# Recognizing an Actinomadura anti-sigma factor antagonist

A protein surface that mixes nonpolar side chains with charged ones poses a problem of balance. Covering the nonpolar groups releases water, but covering their polar neighbours strips them of partners that must be replaced. The target here, an anti-sigma factor antagonist from *Actinomadura*, presents such a surface, largely helical, with leucines and aromatic rings among threonines and basic residues.

Target sequence: MRAARHGDWTVLQVAGDLDLATVQTLEQELVRAAATGTQVALELSRLAFMDSSGLNVVIRWWKRLHAGGGQLMLVNPSKRVTLLLTTTGLDRFIPVRSTLPVIPTDASTEGGGASSDMSGTGGSVLREDGEREVR

Starting sequence of the 70-residue minibinder: GDRSKYEYLLKKFLETDDREEAIKAAEELAEFIKELLKSSGGGDDDTRERREILKAVADAFQGYIEDWKN

This is the structural model for those sequences.
Amino acid sequence: MRAARHGDWTVLQVAGDLDLATVQTLEQELVRAAATGTQVALELSRLAFMDSSGLNVVIRWWKRLHAGGGQLMLVNPSKRVTLLLTTTGLDRFIPVRSTLPVIPTDASTEGGGASSDMSGTGGSVLREDGEREVR
Amino acid sequence: GDRSKYEYLLKKFLETDDREEAIKAAEELAEFIKELLKSSGGGDDDTRERREILKAVADAFQGYIEDWKN
Repeated sequence: MRAARHGDWTVLQVAGDLDLATVQTLEQELVRAAATGTQVALELSRLAFMDSSGLNVVIRWWKRLHAGGGQLMLVNPSKRVTLLLTTTGLDRFIPVRSTLPVIPTDASTEGGGASSDMSGTGGSVLREDGEREVR
Repeated sequence: GDRSKYEYLLKKFLETDDREEAIKAAEELAEFIKELLKSSGGGDDDTRERREILKAVADAFQGYIEDWKN
């Protein structure tokens, strides 16, 4: 399991199975993540199976983070994990996403080629691009 | 209706800081899921997987109850 920062989120990548033999590792990482921030995302694309022990940890930590003014979010849950969430109705309370939240400020400059209003580019065949291809 | 009561209990369970309230809500939620298991009886593979999921969910709430009682 790996932890990483993504904007204001601490992302825990969970893989394999989440059951009685493995949930302590997740809980230790949740304790660490909660110490560094109040917004935690569990990235579940590599998690194949979750039993009652795993679900219990998710529920407890949602409650803990929510009570502290934070959030627990799930990203890319498997079909089986999704069934666990929909069967409990937890999907109505715990955000479930297919991607991590977008960091808004970085995307504002993306606007494509037409967005360069300094367009005095007069066919810069000076070819900074062409000449720079130094393979 | 029953679903509105379940959703209210789930919200209460998730949002309450009172341990006794959380335990009581978890007990009612677990019982609700166990009733779903009885009414969803069937023998094919899809129904079996669904029942295994429901059992895991009920056990999760039961585990929450057990953790706080001890």

The binder's first helix lies against target residues including Trp62, Lys63 and Phe93, while its third runs past the target's Leu84, Ser52 and Arg60. All structures and effects on binding described here come from computation rather than experiment. Each variant is compared with its parent, the best design up to that point.

## Methionine in place of Leu14, tyrosine in place of Trp68

With these two mutations, the interface is predicted to become stronger. In the first helix, Leu14 rests against the target's Trp62, Leu90 and Phe93. Methionine keeps these partners, reaches target Ile94 and forms a backbone hydrogen bond to target Lys63. Target Asn56 also switches its hydrogen bond from binder Ala60 to Asp67.

Neither residue at binder position 68 touches the target steadily, so methionine's flexible reach is a plausible explanation, although the mutations are not tested separately. Both are carried forward.

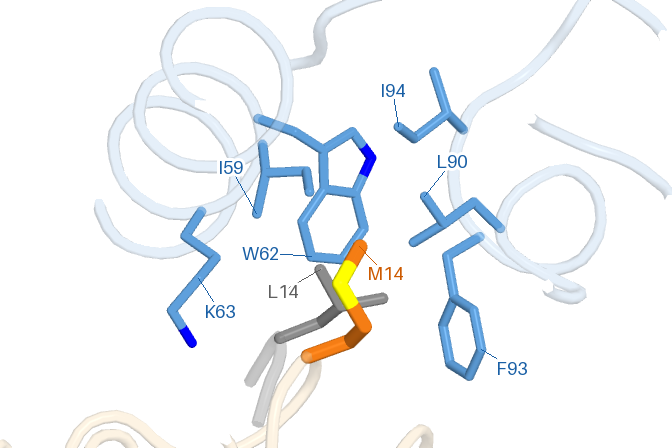
Methionine (orange) in place of Leu14 (gray), with target residues including Trp62, Phe93 and Ile94 in blue. The close-ups each come from a single predicted structure, whose polar contacts are dashed; only those that persist from model to model count as bonds in the text.

## Valine in place of Met14

Built from the new parent, the valine variant is predicted to be the weaker binder. Of methionine's target partners, only Trp62 remains. A short, branched side chain apparently cannot span this nonpolar patch, and Met14 stays.

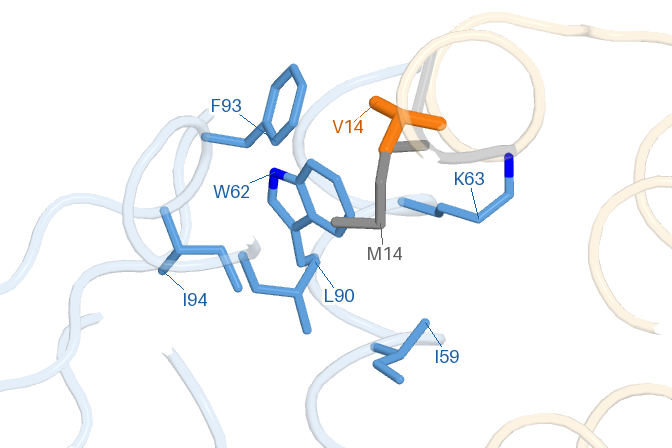
Valine in place of Met14, beside target Trp62, Leu90 and Phe93.

## Leucine in place of Asp59

This mutation probably makes no difference to modelled binding. Aspartate and leucine alike only graze target Ser52 from the third helix, leaving the added hydrocarbon little to cover. The parent is retained.

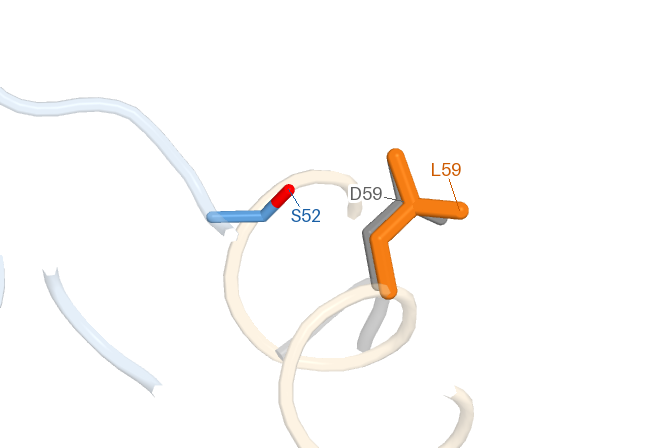
Leucine in place of Asp59, near target Ser52.

## Lysine in place of Ala56

Computed affinity with lysine here turns out essentially unchanged. Alanine, in the third helix, hardly reaches target Ser52 and Leu84. Lysine lies against both and against target Asp51, and hydrogen-bonds to the backbone of target Met50. The cost of ordering and desolvating it may cancel these gains, and it is not kept.

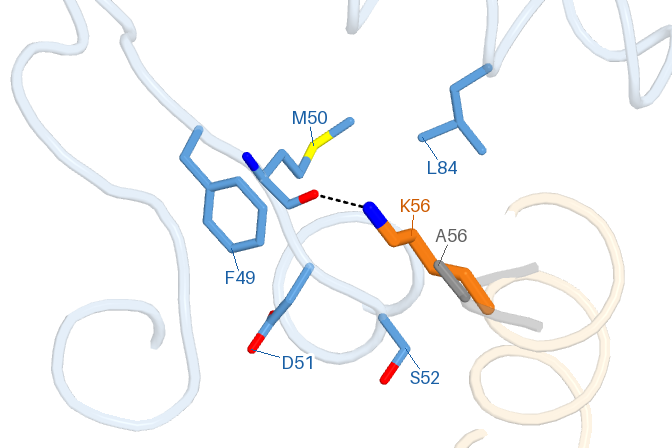
Lysine in place of Ala56, with target Met50, Asp51, Ser52 and Leu84.

## Phenylalanine in place of Leu10

Here phenylalanine is evaluated, and the result is predicted to bind more tightly than the parent. Leucine, in the first helix, meets target Gly89 and Phe93. The ring also covers target Thr88 and Leu90, suggesting that a broad nonpolar face fills this space better.

Elsewhere, binder Arg3 gains hydrogen bonds to the target backbone at Thr86 and Thr87, and target Asn56 returns from binder Asp67 to Ala60. This variant becomes the parent.

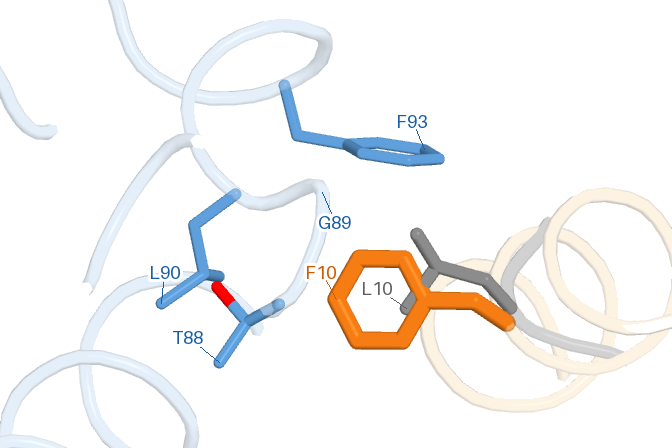
Phenylalanine in place of Leu10, beside target Thr88, Gly89, Leu90 and Phe93.

## Tyrosine in place of Phe10

With tyrosine here, the interface is expected to become far weaker. The residue hydrogen-bonds to the backbone of target Thr88, but trades packing against Thr88 and Gly89 for target Trp62. Binder Met14 loses its hydrogen bond to target Lys63, and binder Arg3 approaches the like charge of target Arg92. Accommodating the hydroxyl seems to disturb the surrounding fit, and Phe10 stays.

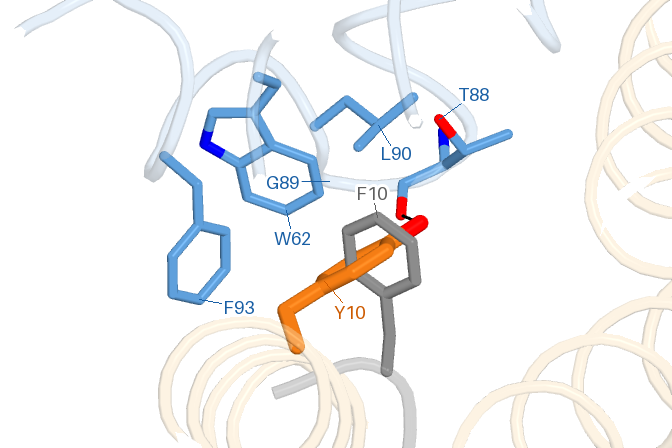
Tyrosine in place of Phe10, with target Trp62, Thr88, Leu90 and Phe93.

## Isoleucine in place of Ala56

Made from the same parent, the isoleucine variant is modelled as neither stronger nor weaker. Alanine's glancing contacts give way to packing against target Asp51, Ser52 and Leu84, and binder Glu49 forms a salt bridge with target Arg80. As with lysine, added contact brings no clear benefit, and alanine remains.

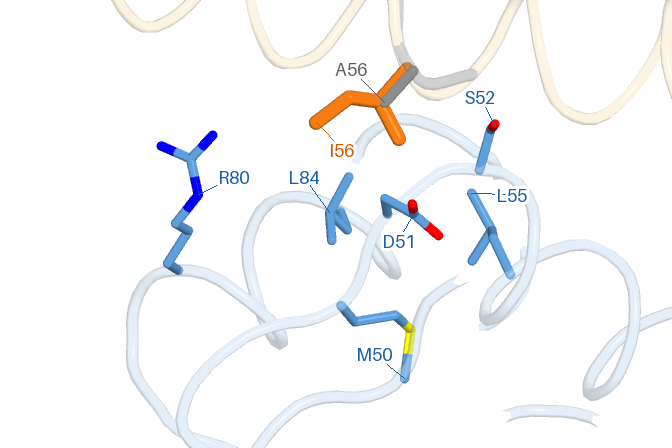
Isoleucine in place of Ala56, near target Asp51, Ser52 and Leu84.

## Glycine in place of Met14, aspartate in place of Glu49

Together these mutations are predicted to impair binding severely. Glycine gives up methionine's packing against target Trp62, Leu90 and Phe93, while aspartate, in the third helix, loses only a faint contact with target Leu83. Binder Phe10 also leaves target Thr88 and Gly89. The uncovered patch and glycine's poor helix propensity are likely causes, but aspartate may contribute. Neither is kept.

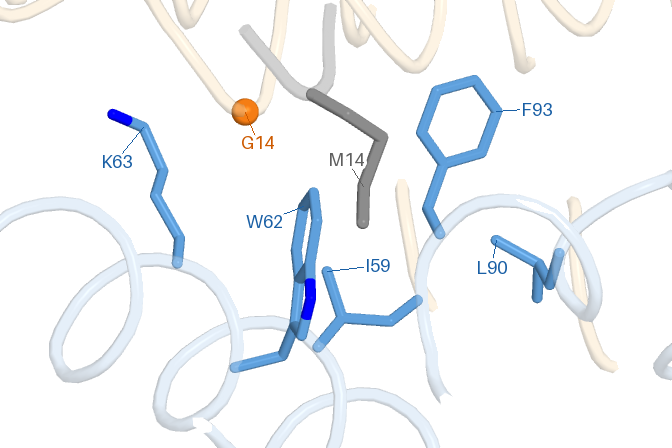
Glycine in place of Met14, opposite target Trp62, Lys63, Leu90 and Phe93.

## Tyrosine in place of Met14

Predicted affinity following this mutation turns out much lower. Tyrosine hydrogen-bonds to target Trp62 and lies against it and Phe93, but loses methionine's contacts with target Leu90 and Lys63. Binder Phe10 again leaves target Thr88 and Gly89. A rigid ring seems unable to follow the surface as methionine does, and the parent stands.

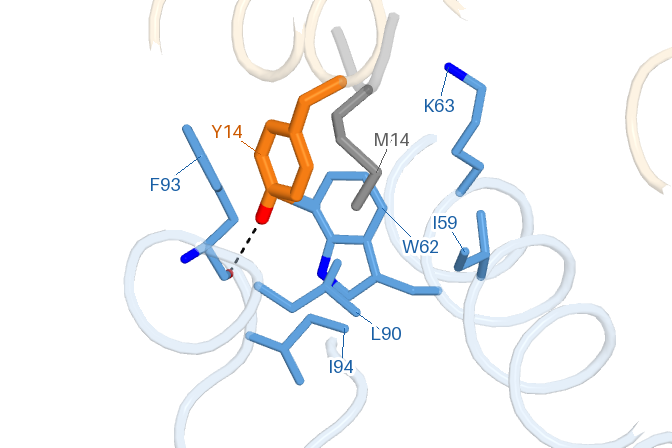
Tyrosine in place of Met14, among target Trp62, Leu90 and Phe93.

## Alanine in place of Glu49

Alanine is the residue under test, and the variant is expected to bind about as tightly as the parent. Glutamate only brushes target Leu83, and alanine has no lasting contact, so little appears to be lost. Glu49 is retained.

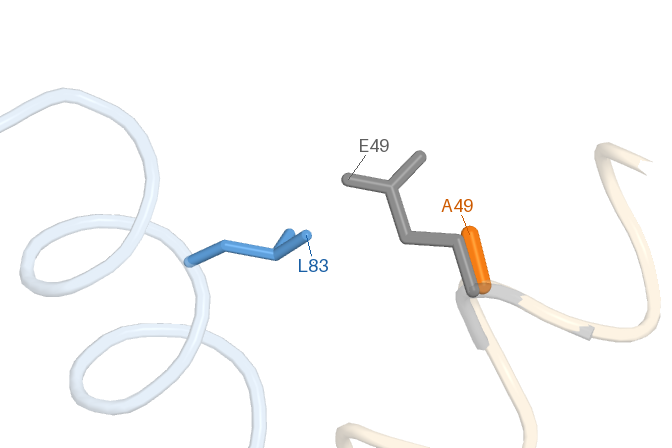
Alanine in place of Glu49, near target Leu83.

## Glutamate in place of Lys11

Under this charge reversal in the first helix, the modelled interface becomes neither stronger nor weaker. Both side chains lean on target Phe93, presumably through their methylene groups. Binder Arg3 loses its hydrogen bonds to the target backbone without evident cost. The parent is unchanged.

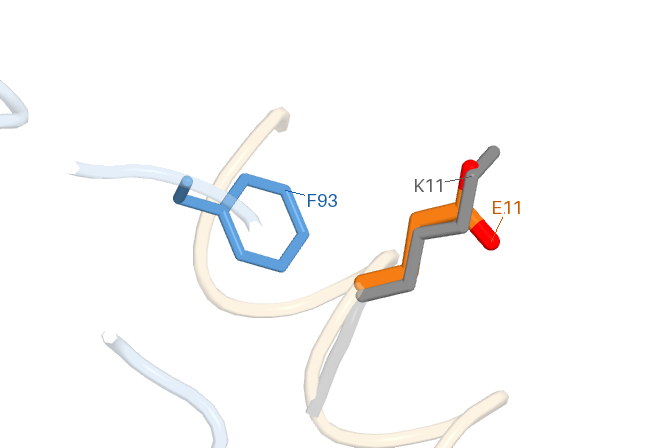
Glutamate in place of Lys11, beside target Phe93.

## Lysine in place of Glu49

Derived from that parent, the lysine variant is the weaker binder by prediction and is set aside. The faint contact with target Leu83 disappears. So do binder Arg3's hydrogen bonds, although the preceding variant tolerates that loss. Since alanine is acceptable here, repulsion from nearby target Arg80 is a possible cause, but the contacts do not show it.

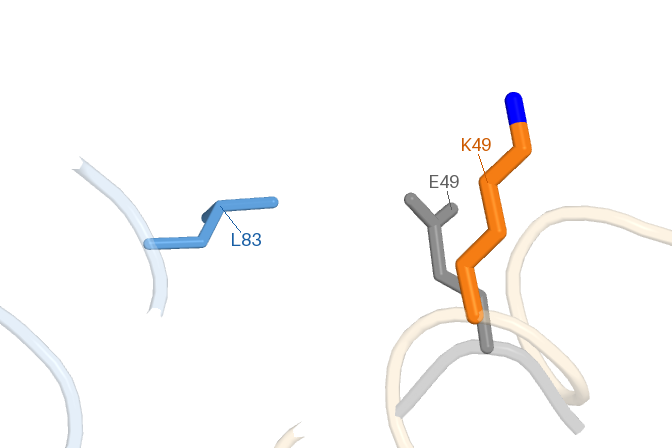
Lysine in place of Glu49, with target Leu83.

## Valine in place of Tyr6, aspartate in place of Tyr64

This pair is expected to impair binding greatly, and is not kept. In the parent, Tyr6 of the first helix covers target Thr88 and hydrogen-bonds to its backbone, while Tyr64 of the third lies against target Ile59, Arg60 and Lys63. The variant cannot be placed reliably on the target, so its contacts are unknown. Losing either ring could be responsible.

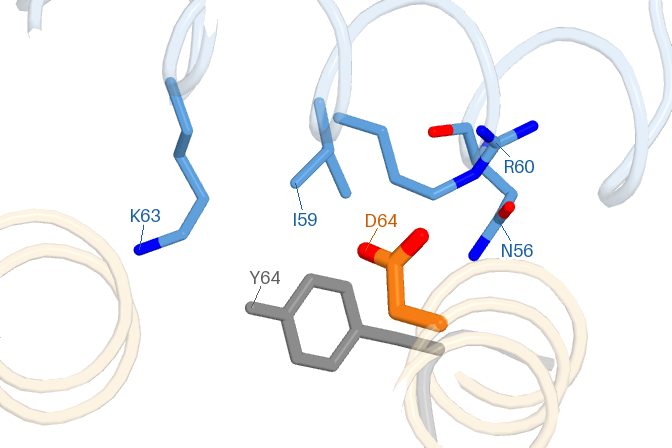
Aspartate in place of Tyr64, laid onto the parent's pose beside target Ile59, Arg60 and Lys63.

## Arginine in place of Phe10, asparagine in place of Ala60

Computed affinity after these mutations turns out far lower, and no trustworthy bound arrangement emerges. Arginine brings charge to a position where phenylalanine covers target Leu90 and Phe93. Asparagine adds bulk where Ala60, in the third helix, sits close to target Ser52, Leu55 and Asn56. Either could disrupt the fit, and the parent stays.

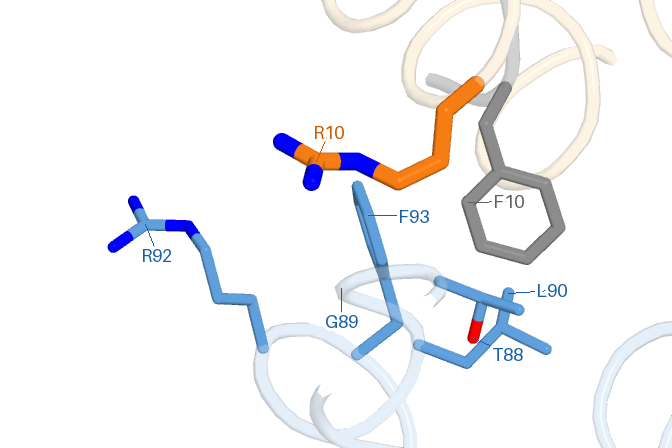
Arginine in place of Phe10, with target Leu90, Arg92 and Phe93.

## Leucine in place of Arg3, glutamine in place of Ile53

These mutations are evaluated together, and the result is a looser predicted binder than the parent. In the first helix, leucine cannot reproduce arginine's hydrogen bonds to the target backbone at Thr86 and Thr87. In the third, glutamine still meets target Leu83 and Leu84 but loses Thr87, and its amide may suit those leucines poorly. The effects cannot be separated, and neither mutation is retained.

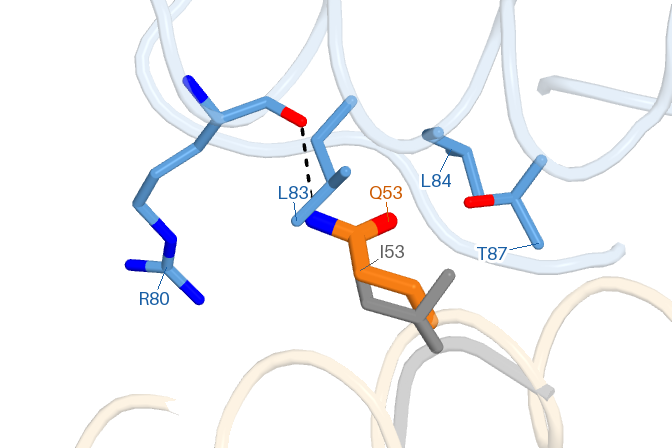
Glutamine in place of Ile53, beside target Leu83, Leu84 and Thr87.

## Tyrosine in place of Asp67

With this mutation late in the third helix, the interface is predicted to become stronger. Aspartate's salt bridge to target Arg60 gives way to packing by the new ring, joined by binder Tyr68, while binder Arg3 loses its hydrogen bonds to the target. Exposed salt bridges compete with water, so aromatic cover of the arginine may be worth more. The variant becomes the parent.

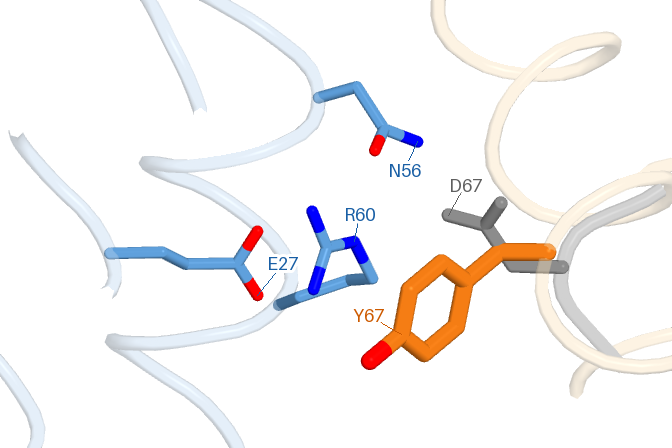
Tyrosine in place of Asp67, near target Glu27, Asn56 and Arg60.

## Isoleucine in place of Tyr64

Built on the Tyr67 parent, the isoleucine variant is computed to be the stronger binder. Tyrosine touches target Arg60 and Lys63, whereas isoleucine settles against target Asn56, Ile59 and Arg60. Binder Phe61 now reaches target Ile59, binder Ala56 meets target Ser52, and binder Arg3 regains target Thr87.

The compact side chain may let the third helix sit closer, outweighing some lost packing at binder Phe10 and Met14. Ile64 is carried forward.

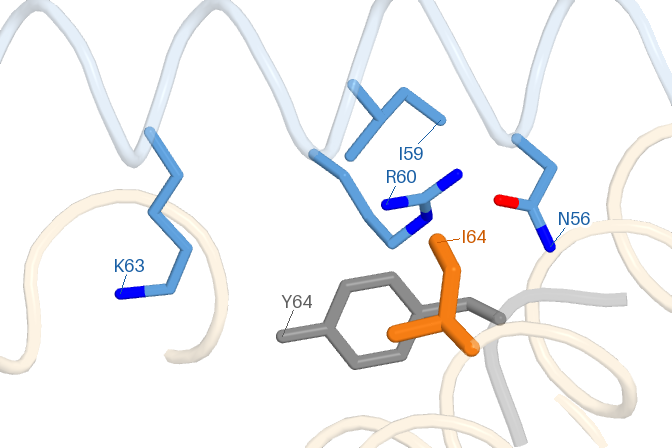
Isoleucine in place of Tyr64, with target Asn56, Ile59, Arg60 and Lys63.

## Tryptophan in place of Phe13, tyrosine in place of Thr16

These mutations are predicted to impair binding sharply. Tryptophan, in the first helix, keeps phenylalanine's packing against target Ile59 and Lys63, and both it and the loop residue at 16 retain backbone hydrogen bonds to Lys63. The local contacts therefore do not explain the result. Binder Arg3 and Tyr6 lose hydrogen bonds to the target backbone, perhaps because added bulk shifts the helix. Neither mutation is kept.

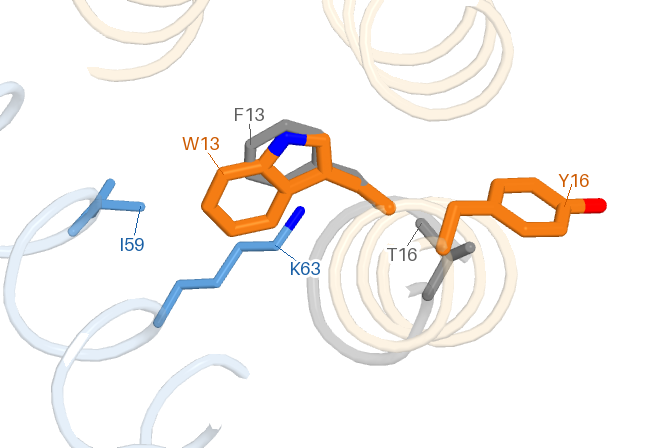
Tryptophan in place of Phe13 and tyrosine in place of Thr16, beside target Ile59 and Lys63.

## The accumulated mutations

The best design overall is the Ile64 variant, which also carries Phe10, Met14, Tyr67 and Tyr68. It is predicted to bind far better than the starting design, and its interface is modelled with confidence.

Its sequence: GDRSKYEYLFKKFMETDDREEAIKAAEELAEFIKELLKSSGGGDDDTRERREILKAVADAFQGIIEYYKN

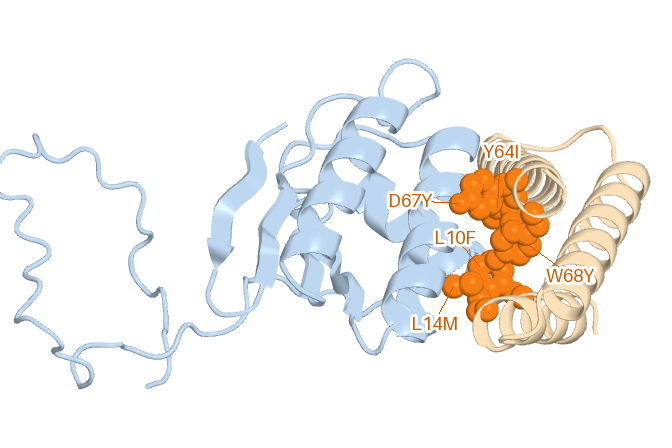
The whole final complex, with the target pale blue, the binder pale orange and side chains that differ from the start as orange spheres.

## What this target asks of a binder

The predictions favor closely fitted nonpolar side chains over the target's Trp62, Leu90 and Phe93. Among the residues tried, binder position 10 does best with phenylalanine, and even an added hydroxyl is costly. Position 14 favors flexible methionine over short valine or bulky tyrosine. Around target Ile59 and Arg60, the preference is for compact isoleucine at binder position 64 and an aromatic ring at 67.

Paired mutations suggest, less directly, preserving the binder's aromatic Tyr6 and Phe13, nonpolar Ile53 and small Ala60, and avoiding charge at positions 10 and 64. Binder positions 11, 56 and 59 tolerate the substitutions tried, while 49 accepts alanine but disfavors lysine. Throughout, predicted binding appears to depend more on the fit of the central side chains than on extra contacts at the rim.